Student: The target is a lipocalin-like domain-containing protein from Mariniphaga, possibly just one domain of it.

Target sequence: MKRNSRFYRIVRWLGNTELFFRPSRQIPGRWELCEYYSEPAGELFHVKEDQMKRENQFWKLDFGTGGNFSQQTNLPVPFLKGMEYCKWSTSKGFVFLHYSETSHQAEAYRFAVEKGILKLLKKDKSGRIEIFGFFRRPEKNN

Starting antibody Fv: VH: QVQLKQSGPGLVQPSQSLSITCTVSGFSLTSYAIHWVRQSPGKGLEWLGVIYPNGEIDYNTPFTSRLSINKDNSKSQVFFKMNSLQSNDTAIYYCAREEGGVYREFDYWGQGTLVTVSA VL: DILLTQSPVILSVSPGERVSFSCRASQSVSSYLHWYQQRTNGSPRLLIKYAKVLESGIPSRFSGSGSGTDFTLSINSVESEDIADYYCQQSNELPWTFGAGTKLELK

Predicted structure:
Amino acid sequence: MKRNSRFYRIVRWLGNTELFFRPSRQIPGRWELCEYYSEPAGELFHVKEDQMKRENQFWKLDFGTGGNFSQQTNLPVPFLKGMEYCKWSTSKGFVFLHYSETSHQAEAYRFAVEKGILKLLKKDKSGRIEIFGFFRRPEKNN
Amino acid sequence: QVQLKQSGPGLVQPSQSLSITCTVSGFSLTSYAIHWVRQSPGKGLEWLGVIYPNGEIDYNTPFTSRLSINKDNSKSQVFFKMNSLQSNDTAIYYCAREEGGVYREFDYWGQGTLVTVSA
Amino acid sequence: DILLTQSPVILSVSPGERVSFSCRASQSVSSYLHWYQQRTNGSPRLLIKYAKVLESGIPSRFSGSGSGTDFTLSINSVESEDIADYYCQQSNELPWTFGAGTKLELK
């Protein structure tokens, strides 16, 4: 998995400026991660689908039409612990996953949906990419 | 608590086979790759191969004809077998876990199995 | 195969001194370079991953730097428990390879 400066600039540009379709009505339903980027030490990593399959990595999302959200993942994403079931909403290019109970806090993801791909981006406090995930609908049954 | 425990014989006659079992605890073999590394006076630390969570295997090229790695996920065991040992195969053999993140490092190692091939 | 060259072969220092270990790769390994400590009769122990990320549970006197082909492990104040062999290892491409090691000893 090699980083090069052209890919780095392109992915950083996508993460900062995200091109949109008008996509919020396309979010509901199920999604499965097919590849992702992360920047845990200031260098951008790209984990491609074949590596995800080799490592048995997965992240499955379900955005319910009634605002209910569920997910399953084995990725090491600490901010997702305790959010396997929560509420979701959208506002101004973000998807919010709301902590249950009394918290007003939410995890916010920039999103885009383009050509059947949902993109979710979360940055840390320093502006580094915690995760930039690309999700496909589950394969059709029939 | 993550642990890798190794078994296997310490003394091997020339041209015989070596079998080592690495029994893991504290994690699942369906989530972590297990690598094999040996350490010898002549070549130092040498990577031998890996078995991935999904069961795919990669071998270091010189060993492809005589090394076999397998696992049993339900028993938490990884099996290392190397045929046709010679004196330069005398080494300490380790199993090691690759952390499941993006860095591809070995975060836990077995205790090692000293294998001596008699002259 | 990517060759990792460690220098020096032996470091002799007094307790409390700062020490640095060098690892040079024959071609770029990006930051896929890890550092391990091995004490006498022990297995390797991960210290630093991905050139500069300190492994959980490792004392903060250890640090790593570098990228590409030139990497450094540092101990800012050597303690007697740090007597060991130190190895670098690359995981940029298969086969994964190790340096020959640097022995740390106290004067």

Tutor: Every structure and effect on binding here comes from computation, not experiment.

Student: Numbering each chain sequentially, what do VH Y32H and V102P do?

Tutor: The predicted effect is negative. In the parent sequence, VH V102 rests against target P40 and F45, while VH Y32 has no steady contact. The variant has no reliable pose, so its contacts are unknown. Proline may bend CDR-H3 unfavorably, but the edits aren't tested separately.

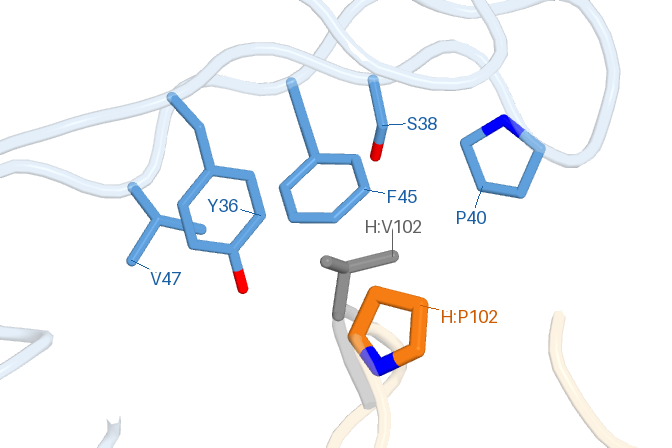
VH V102P near target P40 and F45, with the old side chain gray, the new one orange and target residues blue. Each close-up shows one of several predicted models, with close polar atoms joined by dashes; a bond that most other predictions lack is treated as absent in the text.

Student: What about VH N54Y with R104K?

Tutor: This variant is predicted to bind more weakly and cannot be placed with confidence. VH N54 in CDR-H2 lies against target R54, and their backbones share a hydrogen bond; VH R104 only grazes target M1. A bulky tyrosine might crowd that backbone pairing, though the lysine could also contribute.

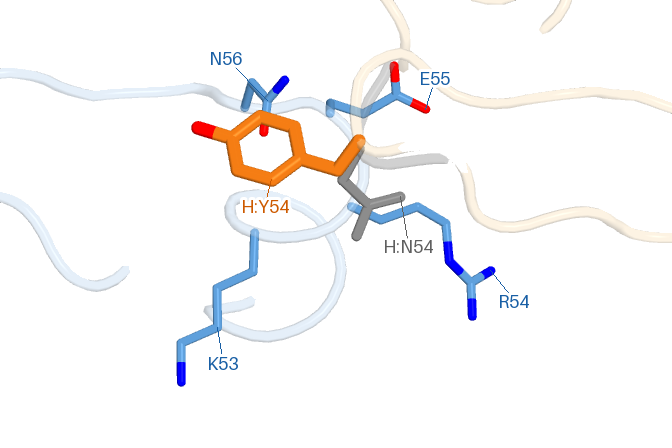
VH N54Y laid onto the parent's pose, near target K53, R54, E55 and N56.

Student: And VH V102I alone?

Tutor: The predicted effect is neutral. Isoleucine meets target P40 and F45 just as valine does. Both are branched and hydrophobic, and the extra carbon seems to add little. The parent sequence keeps valine.

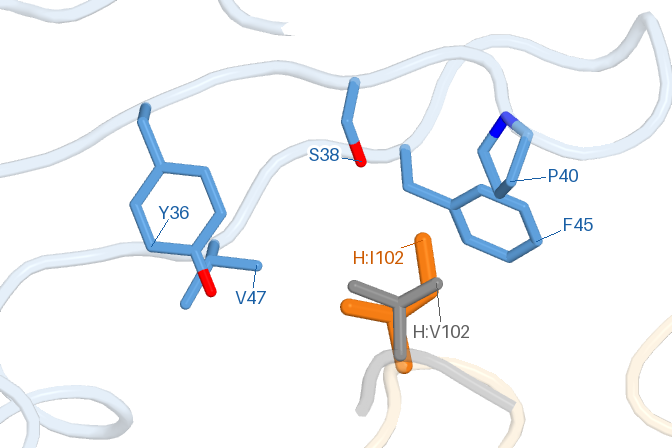
VH V102I beside target P40 and F45.

Student: How do VH G100F and Y103P fare with VL S30A and S31N?

Tutor: Predicted binding is weaker, with no dependable pose. In the parent sequence, VH Y103 covers target P40 and F45, and VH G100 skims target Q57. VL S31 brushes target E43, while VL S30 has no stable partner. Losing a flexible glycine and adding a proline could reshape CDR-H3, but no single edit can be blamed.

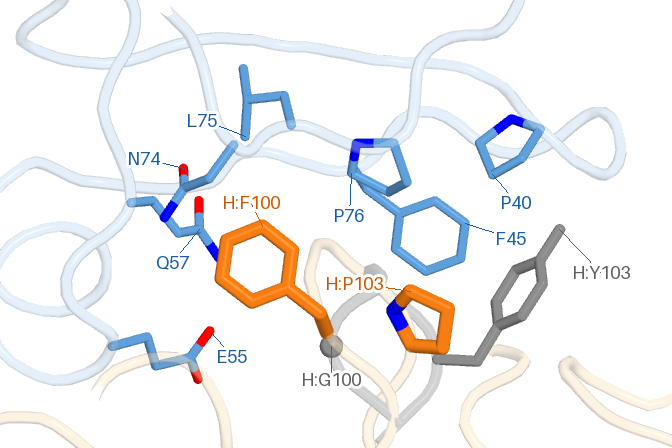
VH G100F and Y103P, with target residues including P40, F45 and Q57.

Student: Suppose we take VH Y52E, P53Y, E56W and V102M.

Tutor: Their predicted effect is negative, and the binding mode becomes uncertain. VH Y52 normally leans on target R54, which VH E56 just reaches. VH P53 sits against target E55 and N56, its backbone hydrogen-bonding to N56. Two large rings may overfill this CDR-H2 site, while methionine also alters VH 102's hydrophobic contact point.

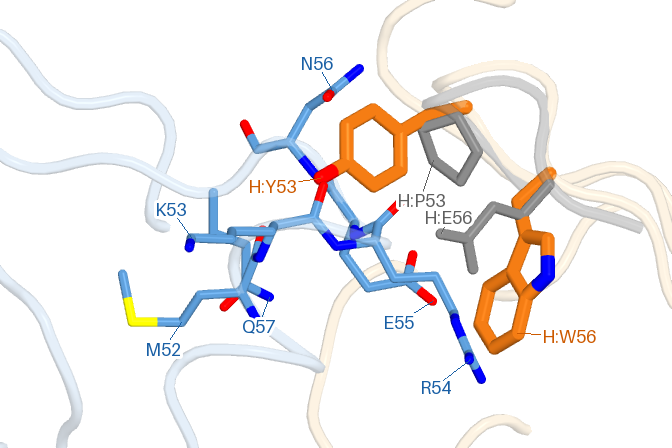
VH P53Y and E56W laid onto the parent's pose, near target R54, E55 and N56.

Student: What happens with VH P53V and Y103L plus VL V53M and N92W?

Tutor: The variant is predicted to bind more weakly, and no clear pose emerges. It gives up the rigid proline beside target E55 and N56 and the aromatic ring on target P40 and F45, so shape may matter beyond hydrophobicity. The VL sites start with little contact: V53 grazes target A41, and N92 holds nothing steadily.

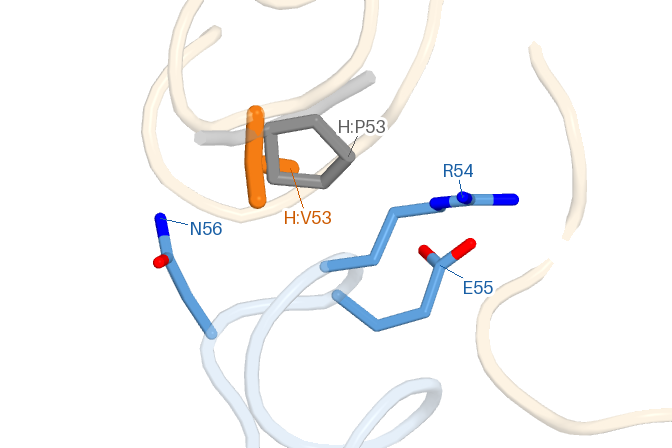
VH P53V laid onto the parent's pose, beside target R54, E55 and N56.

Student: How about VH P53S and N54D?

Tutor: The predicted effect is negative, without a trustworthy pose. Aspartate might seem suited to target R54, but target E55 is also close, and serine may loosen the turn that presents the backbone hydrogen bonds.

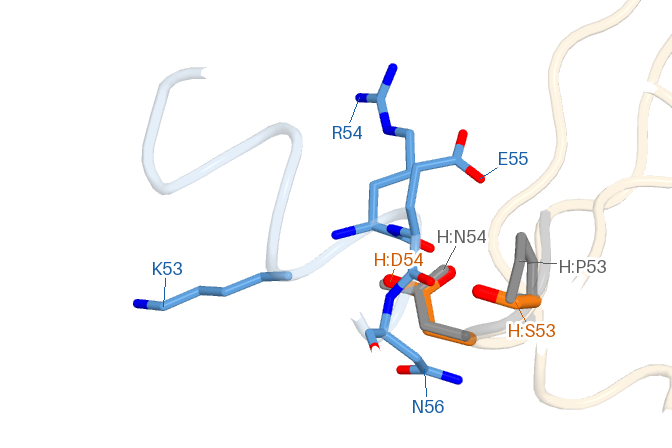
VH P53S and N54D laid onto the parent's pose, near target R54, E55 and N56.

Student: What of VH Y52I, Y103M and R104S with VL S31F?

Tutor: Weaker binding is predicted, and the placement is unresolved. The VH tyrosines resting on target R54 and on target P40 and F45 both go, and their flat faces may be hard to replace. The other two positions only skim target M1 and E43.

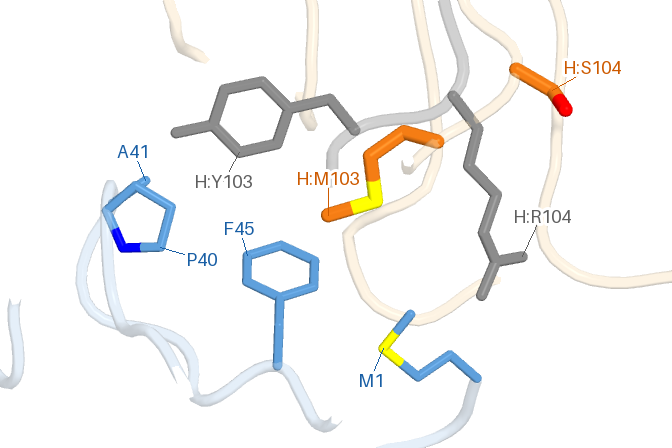
VH Y103M and R104S laid onto the parent's pose, near target M1, P40 and F45.

Student: And VH Y52F, N54D, D58W and Y103M?

Tutor: Here the predicted effect is negative, with no convincing pose. Phenylalanine keeps a ring that could meet target R54, and VH D58 has no steady contact to lose. N54D and Y103M each recur from weaker variants, which makes them suspects, but neither appears alone.

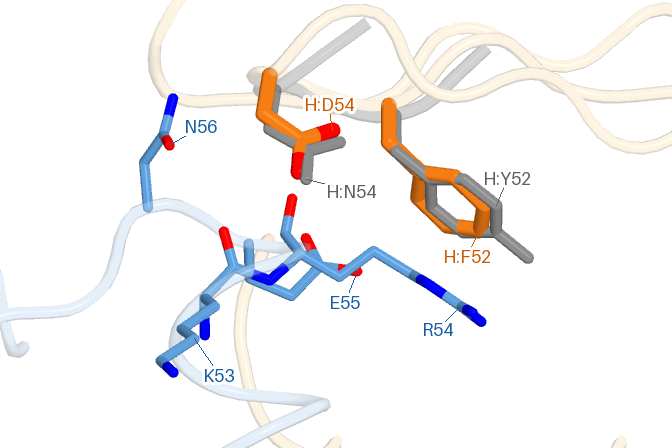
VH Y52F and N54D laid onto the parent's pose, near target R54 and N56.

Student: What do VL S30R and Y32H do?

Tutor: This variant is predicted to bind more tightly and becomes the parent sequence. In CDR-L1, R30 lightly reaches target E43 and F45, where serine had no steady contact. VL H32 keeps tyrosine's contact with target F45 but loses its packing and hydrogen bond with target M1.

Elsewhere, the VH G101 backbone gains hydrogen bonds to target Q51 and E55, while VH R104 comes near the like-charged target R54. VH Y103 leaves target F45, and VL Y50 stops packing against target E43. The gain may come from this resettling, and neither edit can take sole credit.

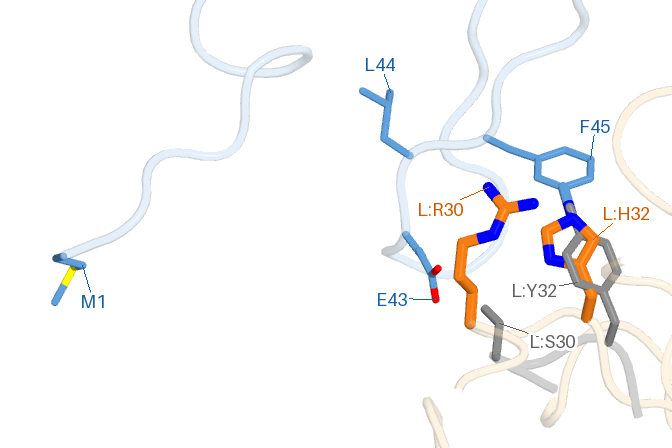
VL S30R and Y32H near target M1, E43 and F45.

Student: What about VH E98N?

Tutor: Its predicted effect is positive, so it is carried forward. VH E98 in CDR-H3 sits near target E55, two negative charges together. Neutral asparagine makes no steady contact, so relief of repulsion is a plausible cause. VL R30 also forms a salt bridge with target E43, VH E99 meets target P76, and VH R104 moves away from target R54, although VH Y103 slips off target P40.

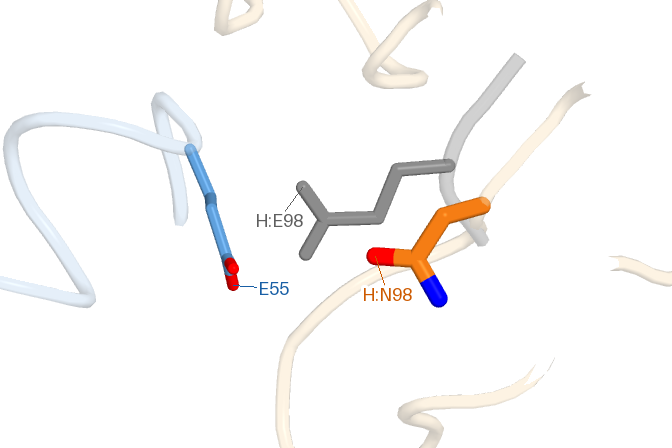
VH E98N with target E55.

Student: How do VH N54Q and R104Y compare with that parent sequence?

Tutor: They are predicted to make binding much weaker. VH Q54 still touches target R54 and gains a hydrogen bond to target N56, but asparagine's bonds to the target K53 and R54 backbones vanish. VH Y104 hydrogen-bonds to target Q51 and E55, where arginine only brushed target H46. Meanwhile, the backbone bonds from VH P53 to target N56 and VH G101 to target E55 are lost. The new contacts apparently cannot make up for that backbone network.

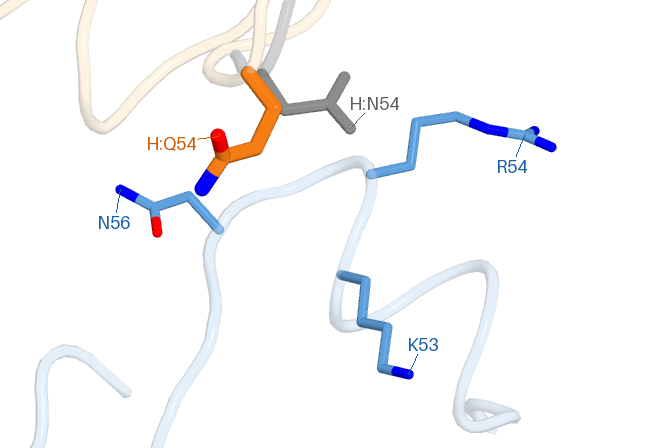
VH N54Q beside target K53, R54 and N56.

Student: And VH T30A, Y52R, G100L and Y103F?

Tutor: The predicted effect is strongly negative, leaving no reliable pose. Arginine replaces the ring against target R54, inviting repulsion, and leucine may crowd the spot where VH G100 skims target E55 and Q57. VH T30 bonds to target N56 through its backbone, which alanine could retain, and VH Y103 now only grazes target P76. Their separate effects are unknown.

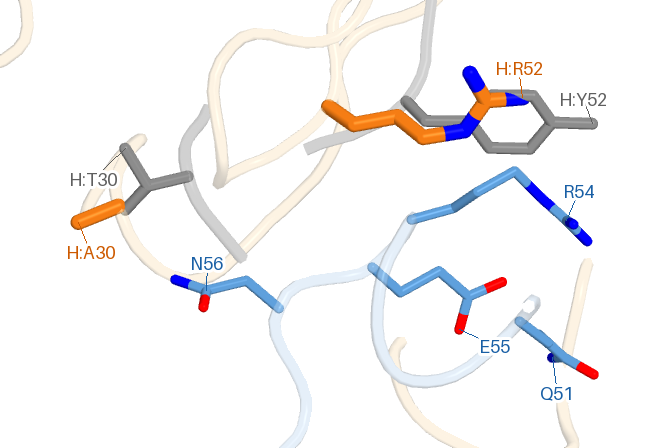
VH T30A and Y52R near target R54, E55 and N56.

Student: What do VH Y32H, E105I and D107A do with VL N92R?

Tutor: This variant is predicted to bind more tightly, and all four edits are kept. None of these positions steadily touches the target, before or after. VH Y103 returns to target P40, and VH E99 leaves target P76. A change in loop shape or charge is possible, but the contacts don't explain the gain.

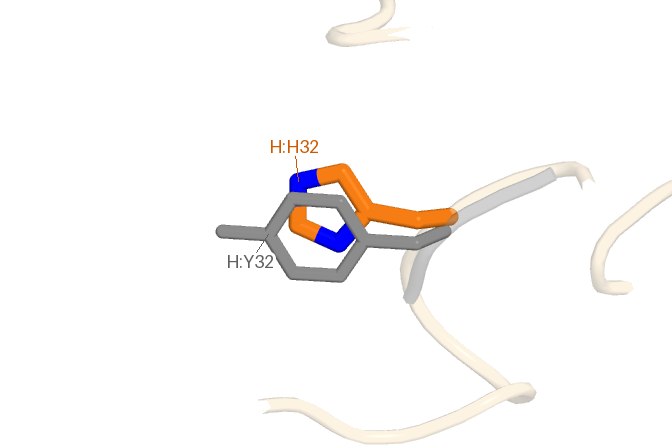
VH Y32H, with no target residue close enough to be drawn.

Student: Which design is best overall?

Tutor: That last variant, which is predicted to bind far more tightly than the start, with a moderately confident interface. It carries VH Y32H, E98N, E105I and D107A, and VL S30R, Y32H and N92R.

Final sequence: VH: QVQLKQSGPGLVQPSQSLSITCTVSGFSLTSHAIHWVRQSPGKGLEWLGVIYPNGEIDYNTPFTSRLSINKDNSKSQVFFKMNSLQSNDTAIYYCARNEGGVYRIFAYWGQGTLVTVSA VL: DILLTQSPVILSVSPGERVSFSCRASQSVRSHLHWYQQRTNGSPRLLIKYAKVLESGIPSRFSGSGSGTDFTLSINSVESEDIADYYCQQSRELPWTFGAGTKLELK

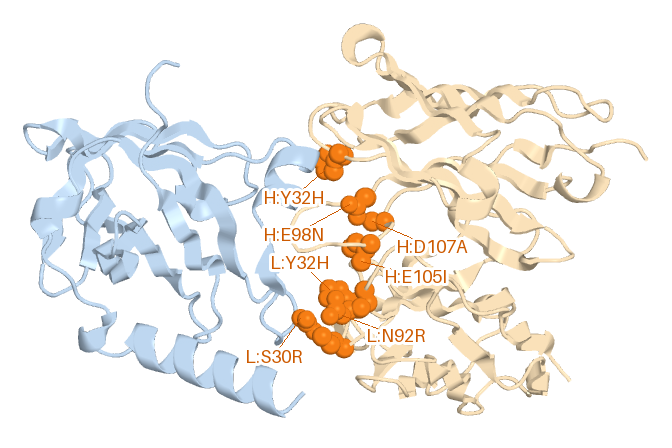
The whole final complex, with the target pale blue, the binder pale orange and side chains that differ from the start as orange spheres.

Student: So what does this target want from a binder?

Tutor: The predictions favor backbone hydrogen bonds to target Q51 and K53 through N56, supplied by VH T30, P53, N54 and G101, with VH Y52's ring against target R54. At target P40 and F45 they favor hydrophobic and aromatic packing: valine or isoleucine at VH 102, with VH Y103, VL H32 and VL Y50 around it. Target E43 suits a positive partner at VL 30 and a hydrogen-bonding serine at VL 31.

They argue against a negative charge at VH 98, near target E55. They also disfavor replacing VH Y52, P53, N54, G100 or Y103, or putting proline in CDR-H3, though that evidence comes only from combined edits.